Substitutions in a minibinder against D-aminoacyl-tRNA deacylase

The target is a eumetazoan D-aminoacyl-tRNA deacylase.

Target sequence: MRAVVQRVLKGSVSAEGETVGSIGEGLAVLLGISRDDDHTDSDYVIRKLLTLKLFGENDKRWQKSAKEAGHELLIISQFTLCHTFKGTKPDFHQSMGADQSKPFFEEFIERLKKEYAADKIQTGKFGSHMEIDLKLDGPVTLVIDSPAKQQKNPKPDESK

Starting binder sequence: GYIVEKTVRQDGYTIDARLYFYKEDDEEKASGIDEAYRPDNNDEDDYEEGYSKAYPISDDEWEVRFTLYDTGKQFTYTVRRDDSR

In silico complex, binder last:
Amino acid sequence: MRAVVQRVLKGSVSAEGETVGSIGEGLAVLLGISRDDDHTDSDYVIRKLLTLKLFGENDKRWQKSAKEAGHELLIISQFTLCHTFKGTKPDFHQSMGADQSKPFFEEFIERLKKEYAADKIQTGKFGSHMEIDLKLDGPVTLVIDSPAKQQKNPKPDESK
Amino acid sequence: GYIVEKTVRQDGYTIDARLYFYKEDDEEKASGIDEAYRPDNNDEDDYEEGYSKAYPISDDEWEVRFTLYDTGKQFTYTVRRDDSR
């Protein structure tokens, strides 16, 4: 699972000429769900979104998390984050298929609302063409990759 | 779904467990991220992370397998339905 996270002063998303999600201060998040993701990948990304200290306090940087500051989160599904390249051609076969990824994304949002607050979480329209408007704060941009799962004493070539 | 939190001591670690319980295909399942503190650690922000999955033992009890991301070291502990933080 990959998340592109941007600190914002405000953000909105529209689909088919309608605003479908809007936040003030907080995080705008593009979320890529991989074909092999499970709930432990969601656990990791949700924990980082809520607990990473990305906001300042008293003219000091990196003091408060989004949850501690009471900030909003705009979460938008973005399958293109699960890309590889074949020369100049992008390939998205590692992305979870739409029939599976939509309910997976909906559960991710439900967990995030439960672990934080329902009124602090906004989303786009899954599977639609969307227009996103962000006022970046900083900027501050992170890429969060859920870790590969390992066993004790991992082997270098367990890529099979 | 609901959250169960538990502190576990095992192999000299203090483990702050946080499990999310959910229903999938009419089965109750759980997963989470745990934080493991070494016994000589005096820094609250210096912990090892890993992932956890719960496996049913009975109607009220689960075996939890917690695996560290960095090393693959595994811890096993139990949680009960009436356990909470």

All structures and outcomes described here are computed predictions, and none has been measured in an experiment.

1. Changing S to N at position 31 gives a mutant that scores far below the starting design, which remains the template, meaning the best design so far. The binder's S31, on strand 3, forms a hydrogen bond with target D43. With asparagine, the binder cannot be placed reliably on the target, so the new contacts are unknown. The longer amide may be unable to stand in for the serine hydroxyl.

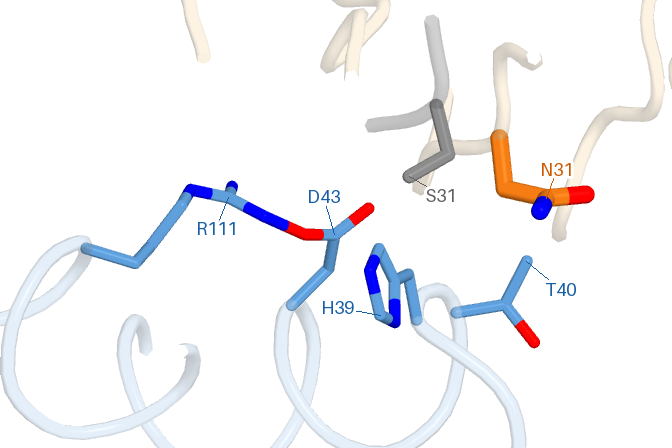
S to N at position 31 near target H39, T40, D43 and R111, with the old side chain in gray, the new one in orange and target residues in blue. Throughout, dashed lines are the polar contacts of just the one model drawn; the description keeps to bonds found in a majority of the models.

2. With Y to V at position 22 and Y to I at position 69, the modelled interface deteriorates sharply. In the template, Y22 on strand 2 lies against target H39 and hydrogen-bonds to it, while the loop residue Y69 rests on target Y44 and P147. The mutant has no dependable binding mode. Smaller aliphatic side chains probably cannot cover the same surface, but the two effects cannot be separated.

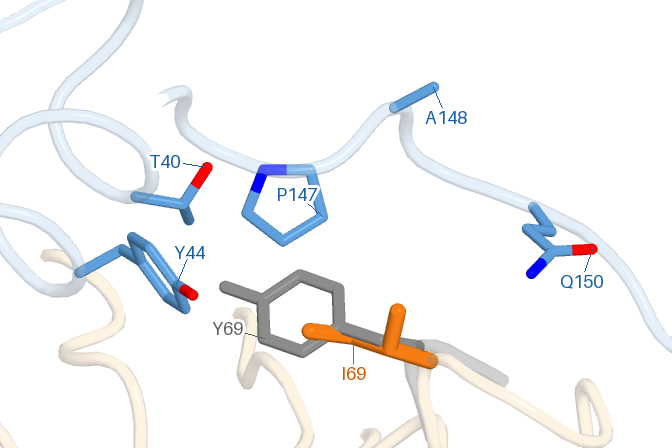
Y to I at position 69, overlaid on the template's pose, with target T40, Y44, P147, A148 and Q150.

3. The substitution G to W at position 1 leaves predicted affinity about the same and is not kept. The binder's terminal glycine makes a backbone hydrogen bond to target K114. Tryptophan preserves it and lays its ring against target E110, R111 and K114, while binder Y51 gains a hydrogen bond to the backbone of target Q150. The contacts do not explain why these additions bring no benefit.

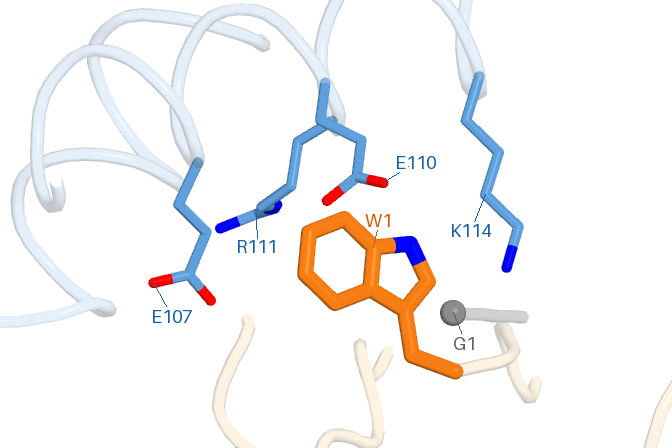
G to W at position 1, with target E107, E110, R111 and K114.

4. Changing E to D at position 35 increases predicted affinity, and this mutant becomes the template. Either acid at this strand 3 position forms a salt bridge with target R47, but with aspartate present, binder E49 also pairs with R47. The shorter side chain may let the arginine settle where both carboxylates can reach it.

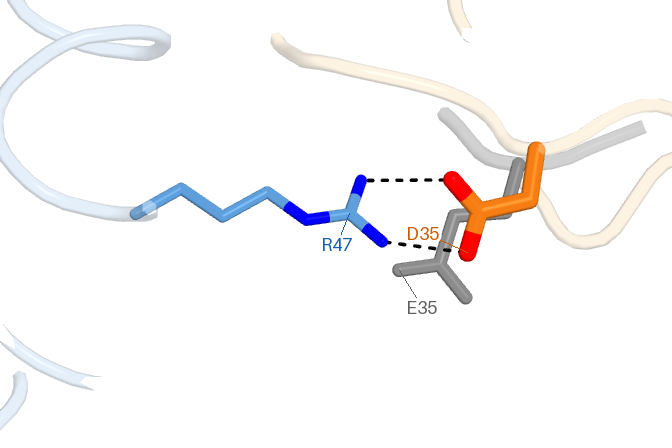
E to D at position 35, beside target R47.

5. The mutant combining S to V at position 31 with G to N at position 72 scores far below the template. Beforehand, binder S31 hydrogen-bonds to target D43, and G72 on strand 6 only grazes target Q150. Afterwards, the arrangement of the complex is too uncertain to assign contacts. Valine has no hydroxyl to offer D43, which is a plausible cause, although the added bulk at position 72 may contribute.

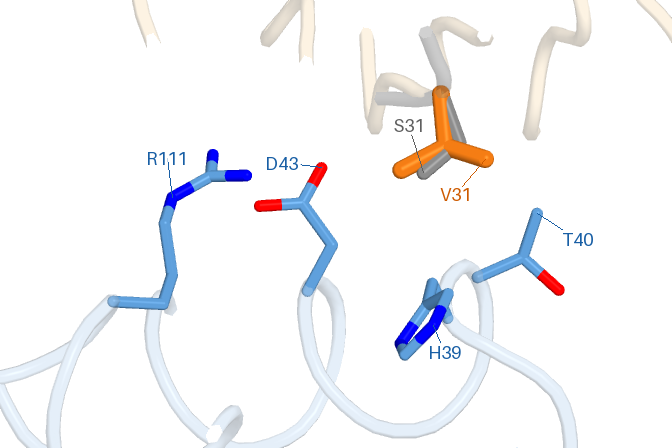
S to V at position 31, with target H39, T40, D43 and R111.

6. With R to H at position 18, the modelled interface improves, and the substitution is carried forward. The arginine on strand 2 forms a salt bridge with target E115, whereas histidine hydrogen-bonds to that residue and packs against it. Binder I3 and Y20 also gain contact with target K114, and binder Y22 with target R111. A compact ring seems to let this side of the binder sit closer to the target helix, which may outweigh the lost charge pair.

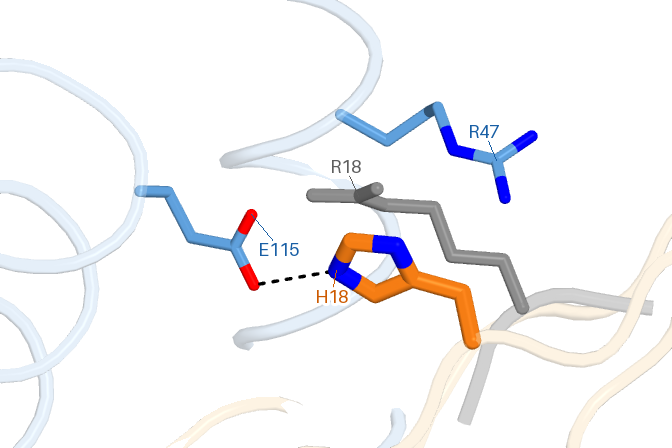
R to H at position 18, with target R47 and E115.

7. Together, G to A at position 1 and Y to E at position 20 are expected to hurt greatly. Alanine, like glycine, only brushes target K114. On strand 2, Y20 lies against target R111 and K114; the glutamate instead forms a salt bridge with R111 and touches target H39, but sits near the like charge of target D43. The binder shifts, and its I3 and H18 lose packing against target E115. Ring loss and repulsion are likely causes, though neither substitution is tested alone.

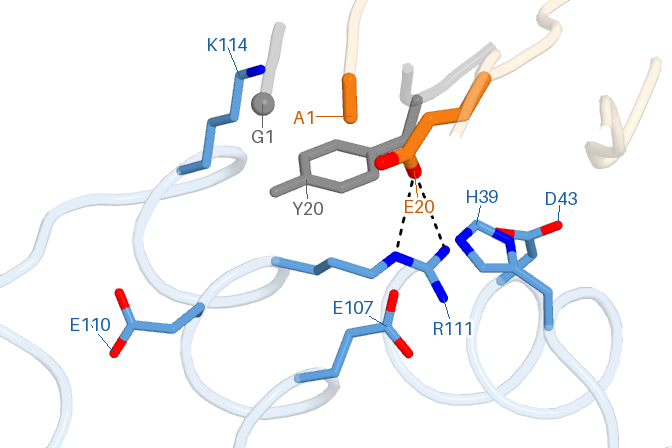
Y to E at position 20 and G to A at position 1, with target H39, D43, E107, E110, R111 and K114.

8. Pairing S to G at position 31 with D to S at position 70 decreases predicted affinity steeply. The template's S31 now hydrogen-bonds to both target D43 and R111, and glycine keeps neither bond. Loop position 70 goes from no stable contact to a marginal one with target Q150. The binder moves, and its Y22 leaves target H39 and R111 for E107. The missing hydroxyl is the likelier cause, but the pair does not isolate it.

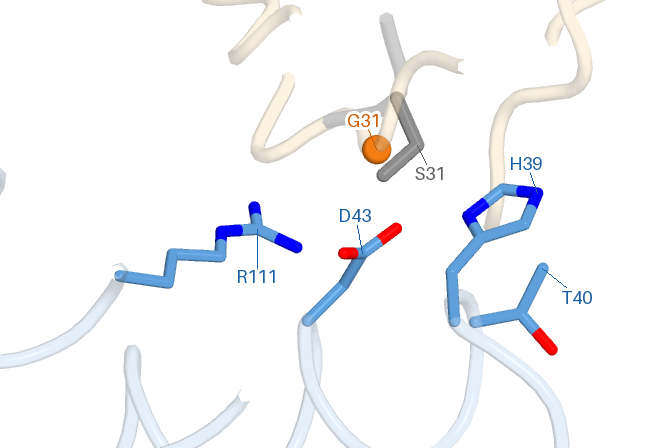
S to G at position 31, with target H39, T40, D43 and R111.

9. The mutant with K to Y at position 53 scores below the template and is set aside. Lysine, on strand 4, forms a salt bridge with target D38 and touches T40. Tyrosine hydrogen-bonds to target D38 and the N153 backbone, and packs broadly, including against the target's K149, K152 and P154. However, the binder shifts, and its I33 loses both packing on target Y44 and a backbone hydrogen bond to target R47. The ring's new contacts appear to come at the expense of strand 3.

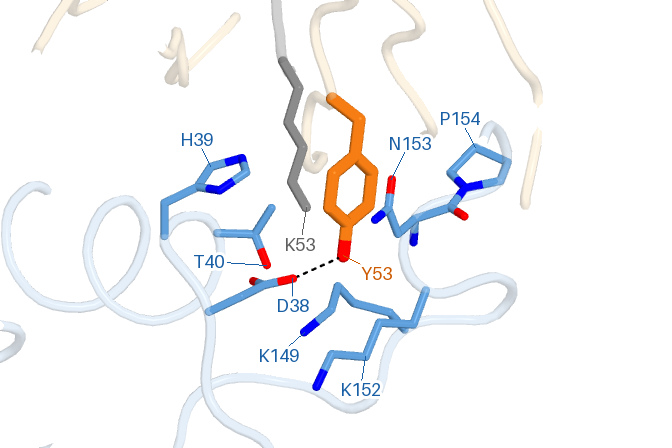
K to Y at position 53, with target D38, H39, T40, K149, K152, N153 and P154.

10. Changing K to R at position 73 makes no appreciable difference to the modelled interface, so the template keeps its lysine. Neither side chain at this strand 6 position holds a lasting contact with the target. A neutral result is consistent with exchanging one positive residue for another where the target is not engaged.

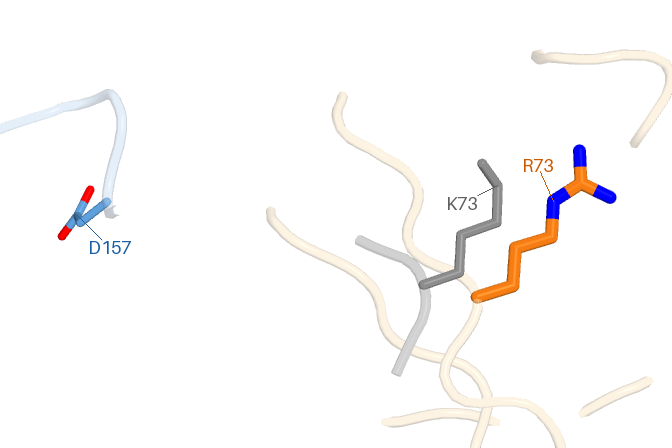
K to R at position 73, with target D157.

11. The combination of S to T at position 31 and G to A at position 72 is expected to help, and both enter the template. Threonine retains the hydrogen bonds to target D43 and R111 and adds packing against target H39 and T40. Alanine rests on target Q150, where glycine has no stable contact. Each substitution adds a methyl group that may fill a small gap without sacrificing polar bonds; their separate shares are unknown.

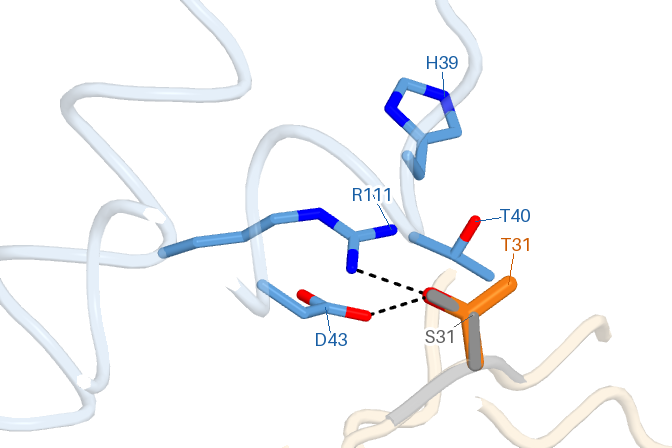
S to T at position 31, with target H39, T40, D43 and R111.

12. With D to S at position 34 and K to Y at position 53, predicted affinity increases, giving a new template. Position 34, on strand 3, only skims target R47 either way. Y53 trades the salt bridge with target D38 for hydrogen bonds to target D38, K149 and the N153 backbone, and lies along target K152 to P154. Binder Q74 gains a hydrogen bond to target Q151, while binder I3 loses packing on target K114. Unlike in mutant 9, the binder stays in place. S34, the previously adopted T31 and A72, or some combination may allow the ring to fit.

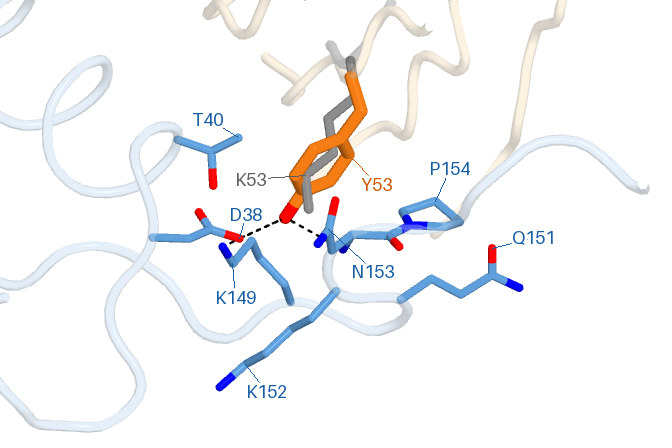
K to Y at position 53, with target D38, T40, K149 and Q151 to P154.

13. On changing T to N at position 31, the modelled interface deteriorates severely. Asparagine still packs against target H39 and T40 and hydrogen-bonds to R111, but the bond to target D43 disappears, as does the one between binder Y53 and target K149. Together with the earlier asparagine, valine and glycine mutants, this suggests that position 31 needs a short hydroxyl-bearing side chain to engage D43.

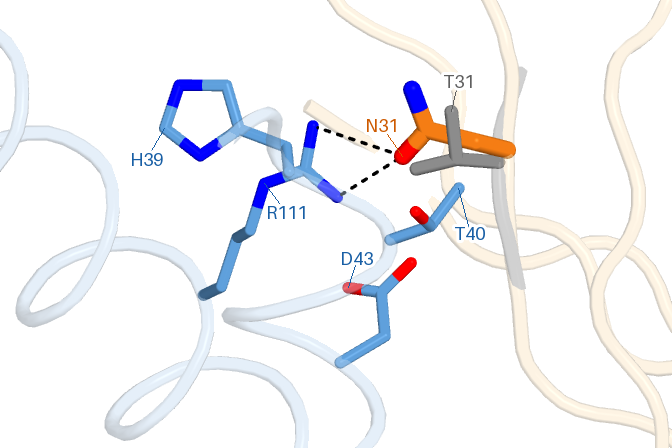
T to N at position 31, with target H39, T40, D43 and R111.

14. The substitution E to N at position 49 decreases predicted affinity. Glutamate on strand 4 forms salt bridges with target R47 and K48, which the shorter, neutral asparagine scarcely reaches. Hydrogen bonds from binder Y53 to target K149 and from binder Q74 to target Q151 are also lost, although binder I3 regains target K114. This basic patch appears to favor a negative partner with sufficient reach.

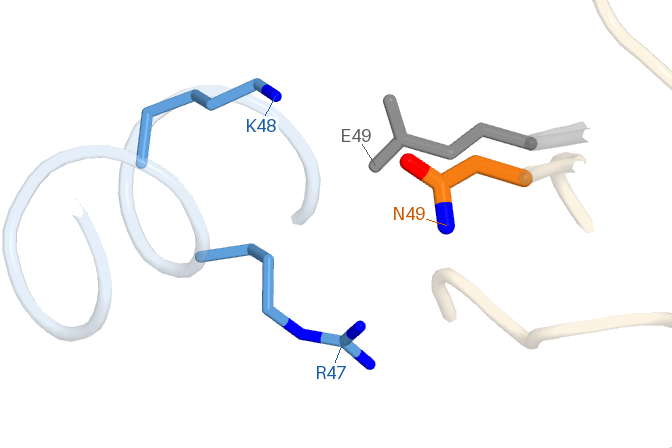
E to N at position 49, beside target R47 and K48.

15. A mutant carrying G to D at position 1 scores about level with the template and is not adopted. Glycine makes only glancing contact with target E110 and K114. Aspartate sits near the like charge of target E107, and binder Q74 loses its bond to target Q151, without evident cost. As with tryptophan, the terminus seems tolerant, perhaps because a chain end can move freely.

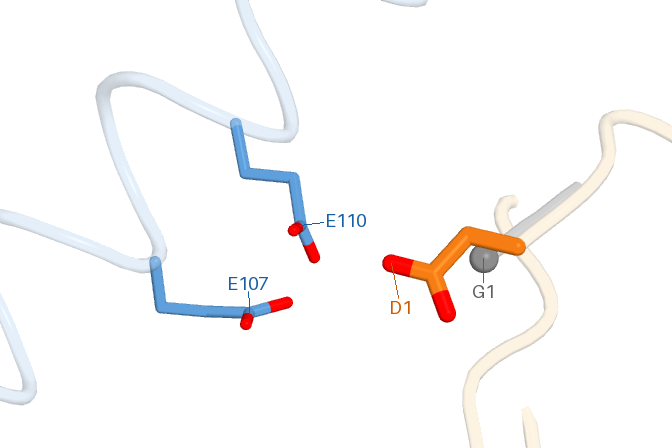
G to D at position 1, with target E107 and E110.

16. Changing Y to A at position 53 causes a large decrease in predicted affinity. Alanine maintains none of the tyrosine's hydrogen bonds or packing with target D38, T40, K149 and K152 to P154. The losses spread, with binder Y20, Y22 and T31 no longer packing against target K114, R111 and H39, respectively. In this template, the tyrosine probably helps to seat distant parts of the interface as well.

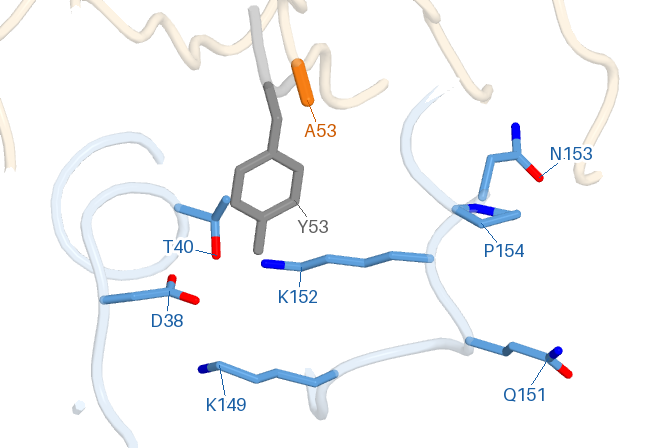
Y to A at position 53, with target D38, T40, K149 and Q151 to P154.

17. The substitution Y to L at position 51 is expected to hurt badly. Y51, on strand 4, lies against target T40, K149 and Q151 and hydrogen-bonds to the backbone of Q150 and Q151. Leucine keeps only the T40 contact, and despite new polar contacts elsewhere, binder Y20, Y22 and T31 lose the same packing as in mutant 16. Hydrophobicity alone seems insufficient: holding the target loop probably takes tyrosine's length and hydroxyl.

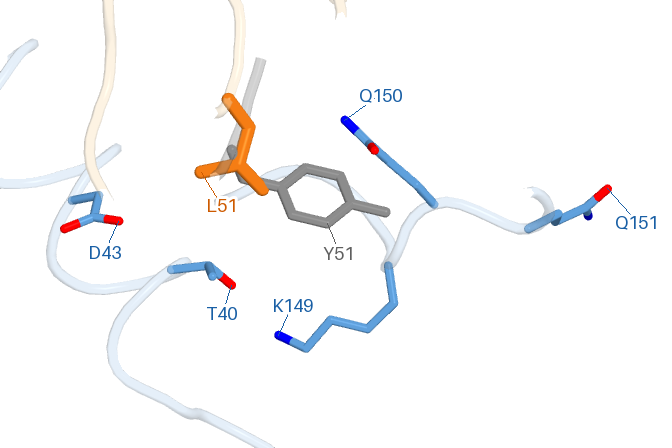
Y to L at position 51, with target T40, D43, K149, Q150 and Q151.

18. With Y to F at position 53 and Y to F at position 55, the mutant scores below the template. F53 preserves much of the packing but loses the hydrogen bonds to target D38, K149 and N153. Further along strand 4, Y55 hydrogen-bonds to target N153 and rests on K155 and P156, whereas F55 only packs against P154 and P156. Binder Q74 also loses its bond to target Q151. The decline is milder than with alanine at position 53, suggesting that both packing and hydrogen bonding matter, though the two hydroxyls are not tested separately.

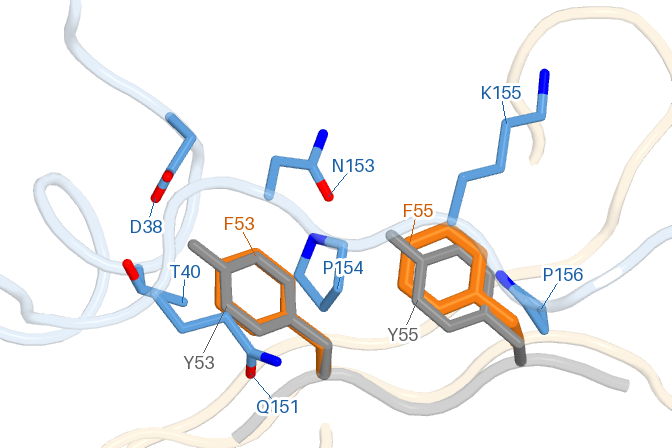
Y to F at positions 53 and 55, with target D38, T40, Q151 and N153 to P156.

The best design overall is mutant 12, which scores far above the starting binder and has a confidently predicted interface. It carries R to H at position 18, S to T at position 31, D to S at position 34, E to D at position 35, K to Y at position 53 and G to A at position 72.

Final binder sequence: GYIVEKTVRQDGYTIDAHLYFYKEDDEEKATGISDAYRPDNNDEDDYEEGYSYAYPISDDEWEVRFTLYDTAKQFTYTVRRDDSR

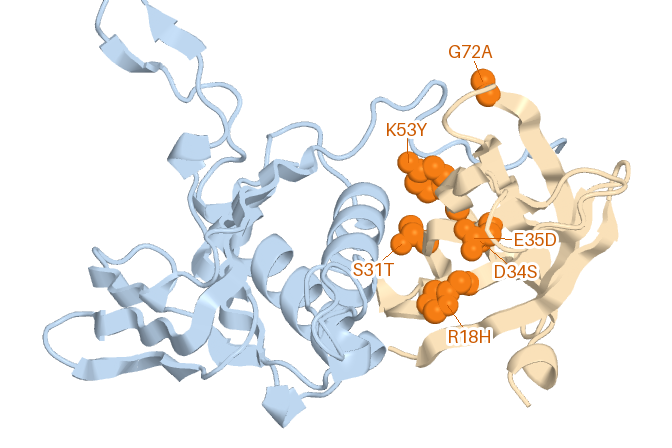
The whole final complex, with the target in pale blue, the binder in pale orange and the side chains that differ from the start as orange spheres.

Against the target's helices, the predictions favor a small hydroxyl-bearing residue at binder position 31 that bonds to target D43 and R111. Threonine there, adopted together with alanine at position 72, also adds packing. They favor aspartate at position 35 and glutamate at position 49 opposite the basic patch of target R47 and K48, and histidine over arginine at position 18 beside target E115. Binder Y20, Y22, I33 and Y69 supply the surrounding packing, although these tyrosines are changed only in double mutants and I33 is never varied.

Along the target loop from K149 to P156, the predictions favor tyrosines at binder positions 51, 53 and 55, where rings provide packing and hydroxyls can form hydrogen bonds. The preference at position 53 depends on context, appearing only in the design that also has T31, S34 and A72. The predictions disfavor losing the hydroxyl at position 31, neutralizing position 49, and shrinking the strand 4 tyrosines or stripping their hydroxyls, and they probably disfavor an acid at position 20 near target D43. The substitutions tried at positions 1 and 73 are expected neither to help nor to hurt.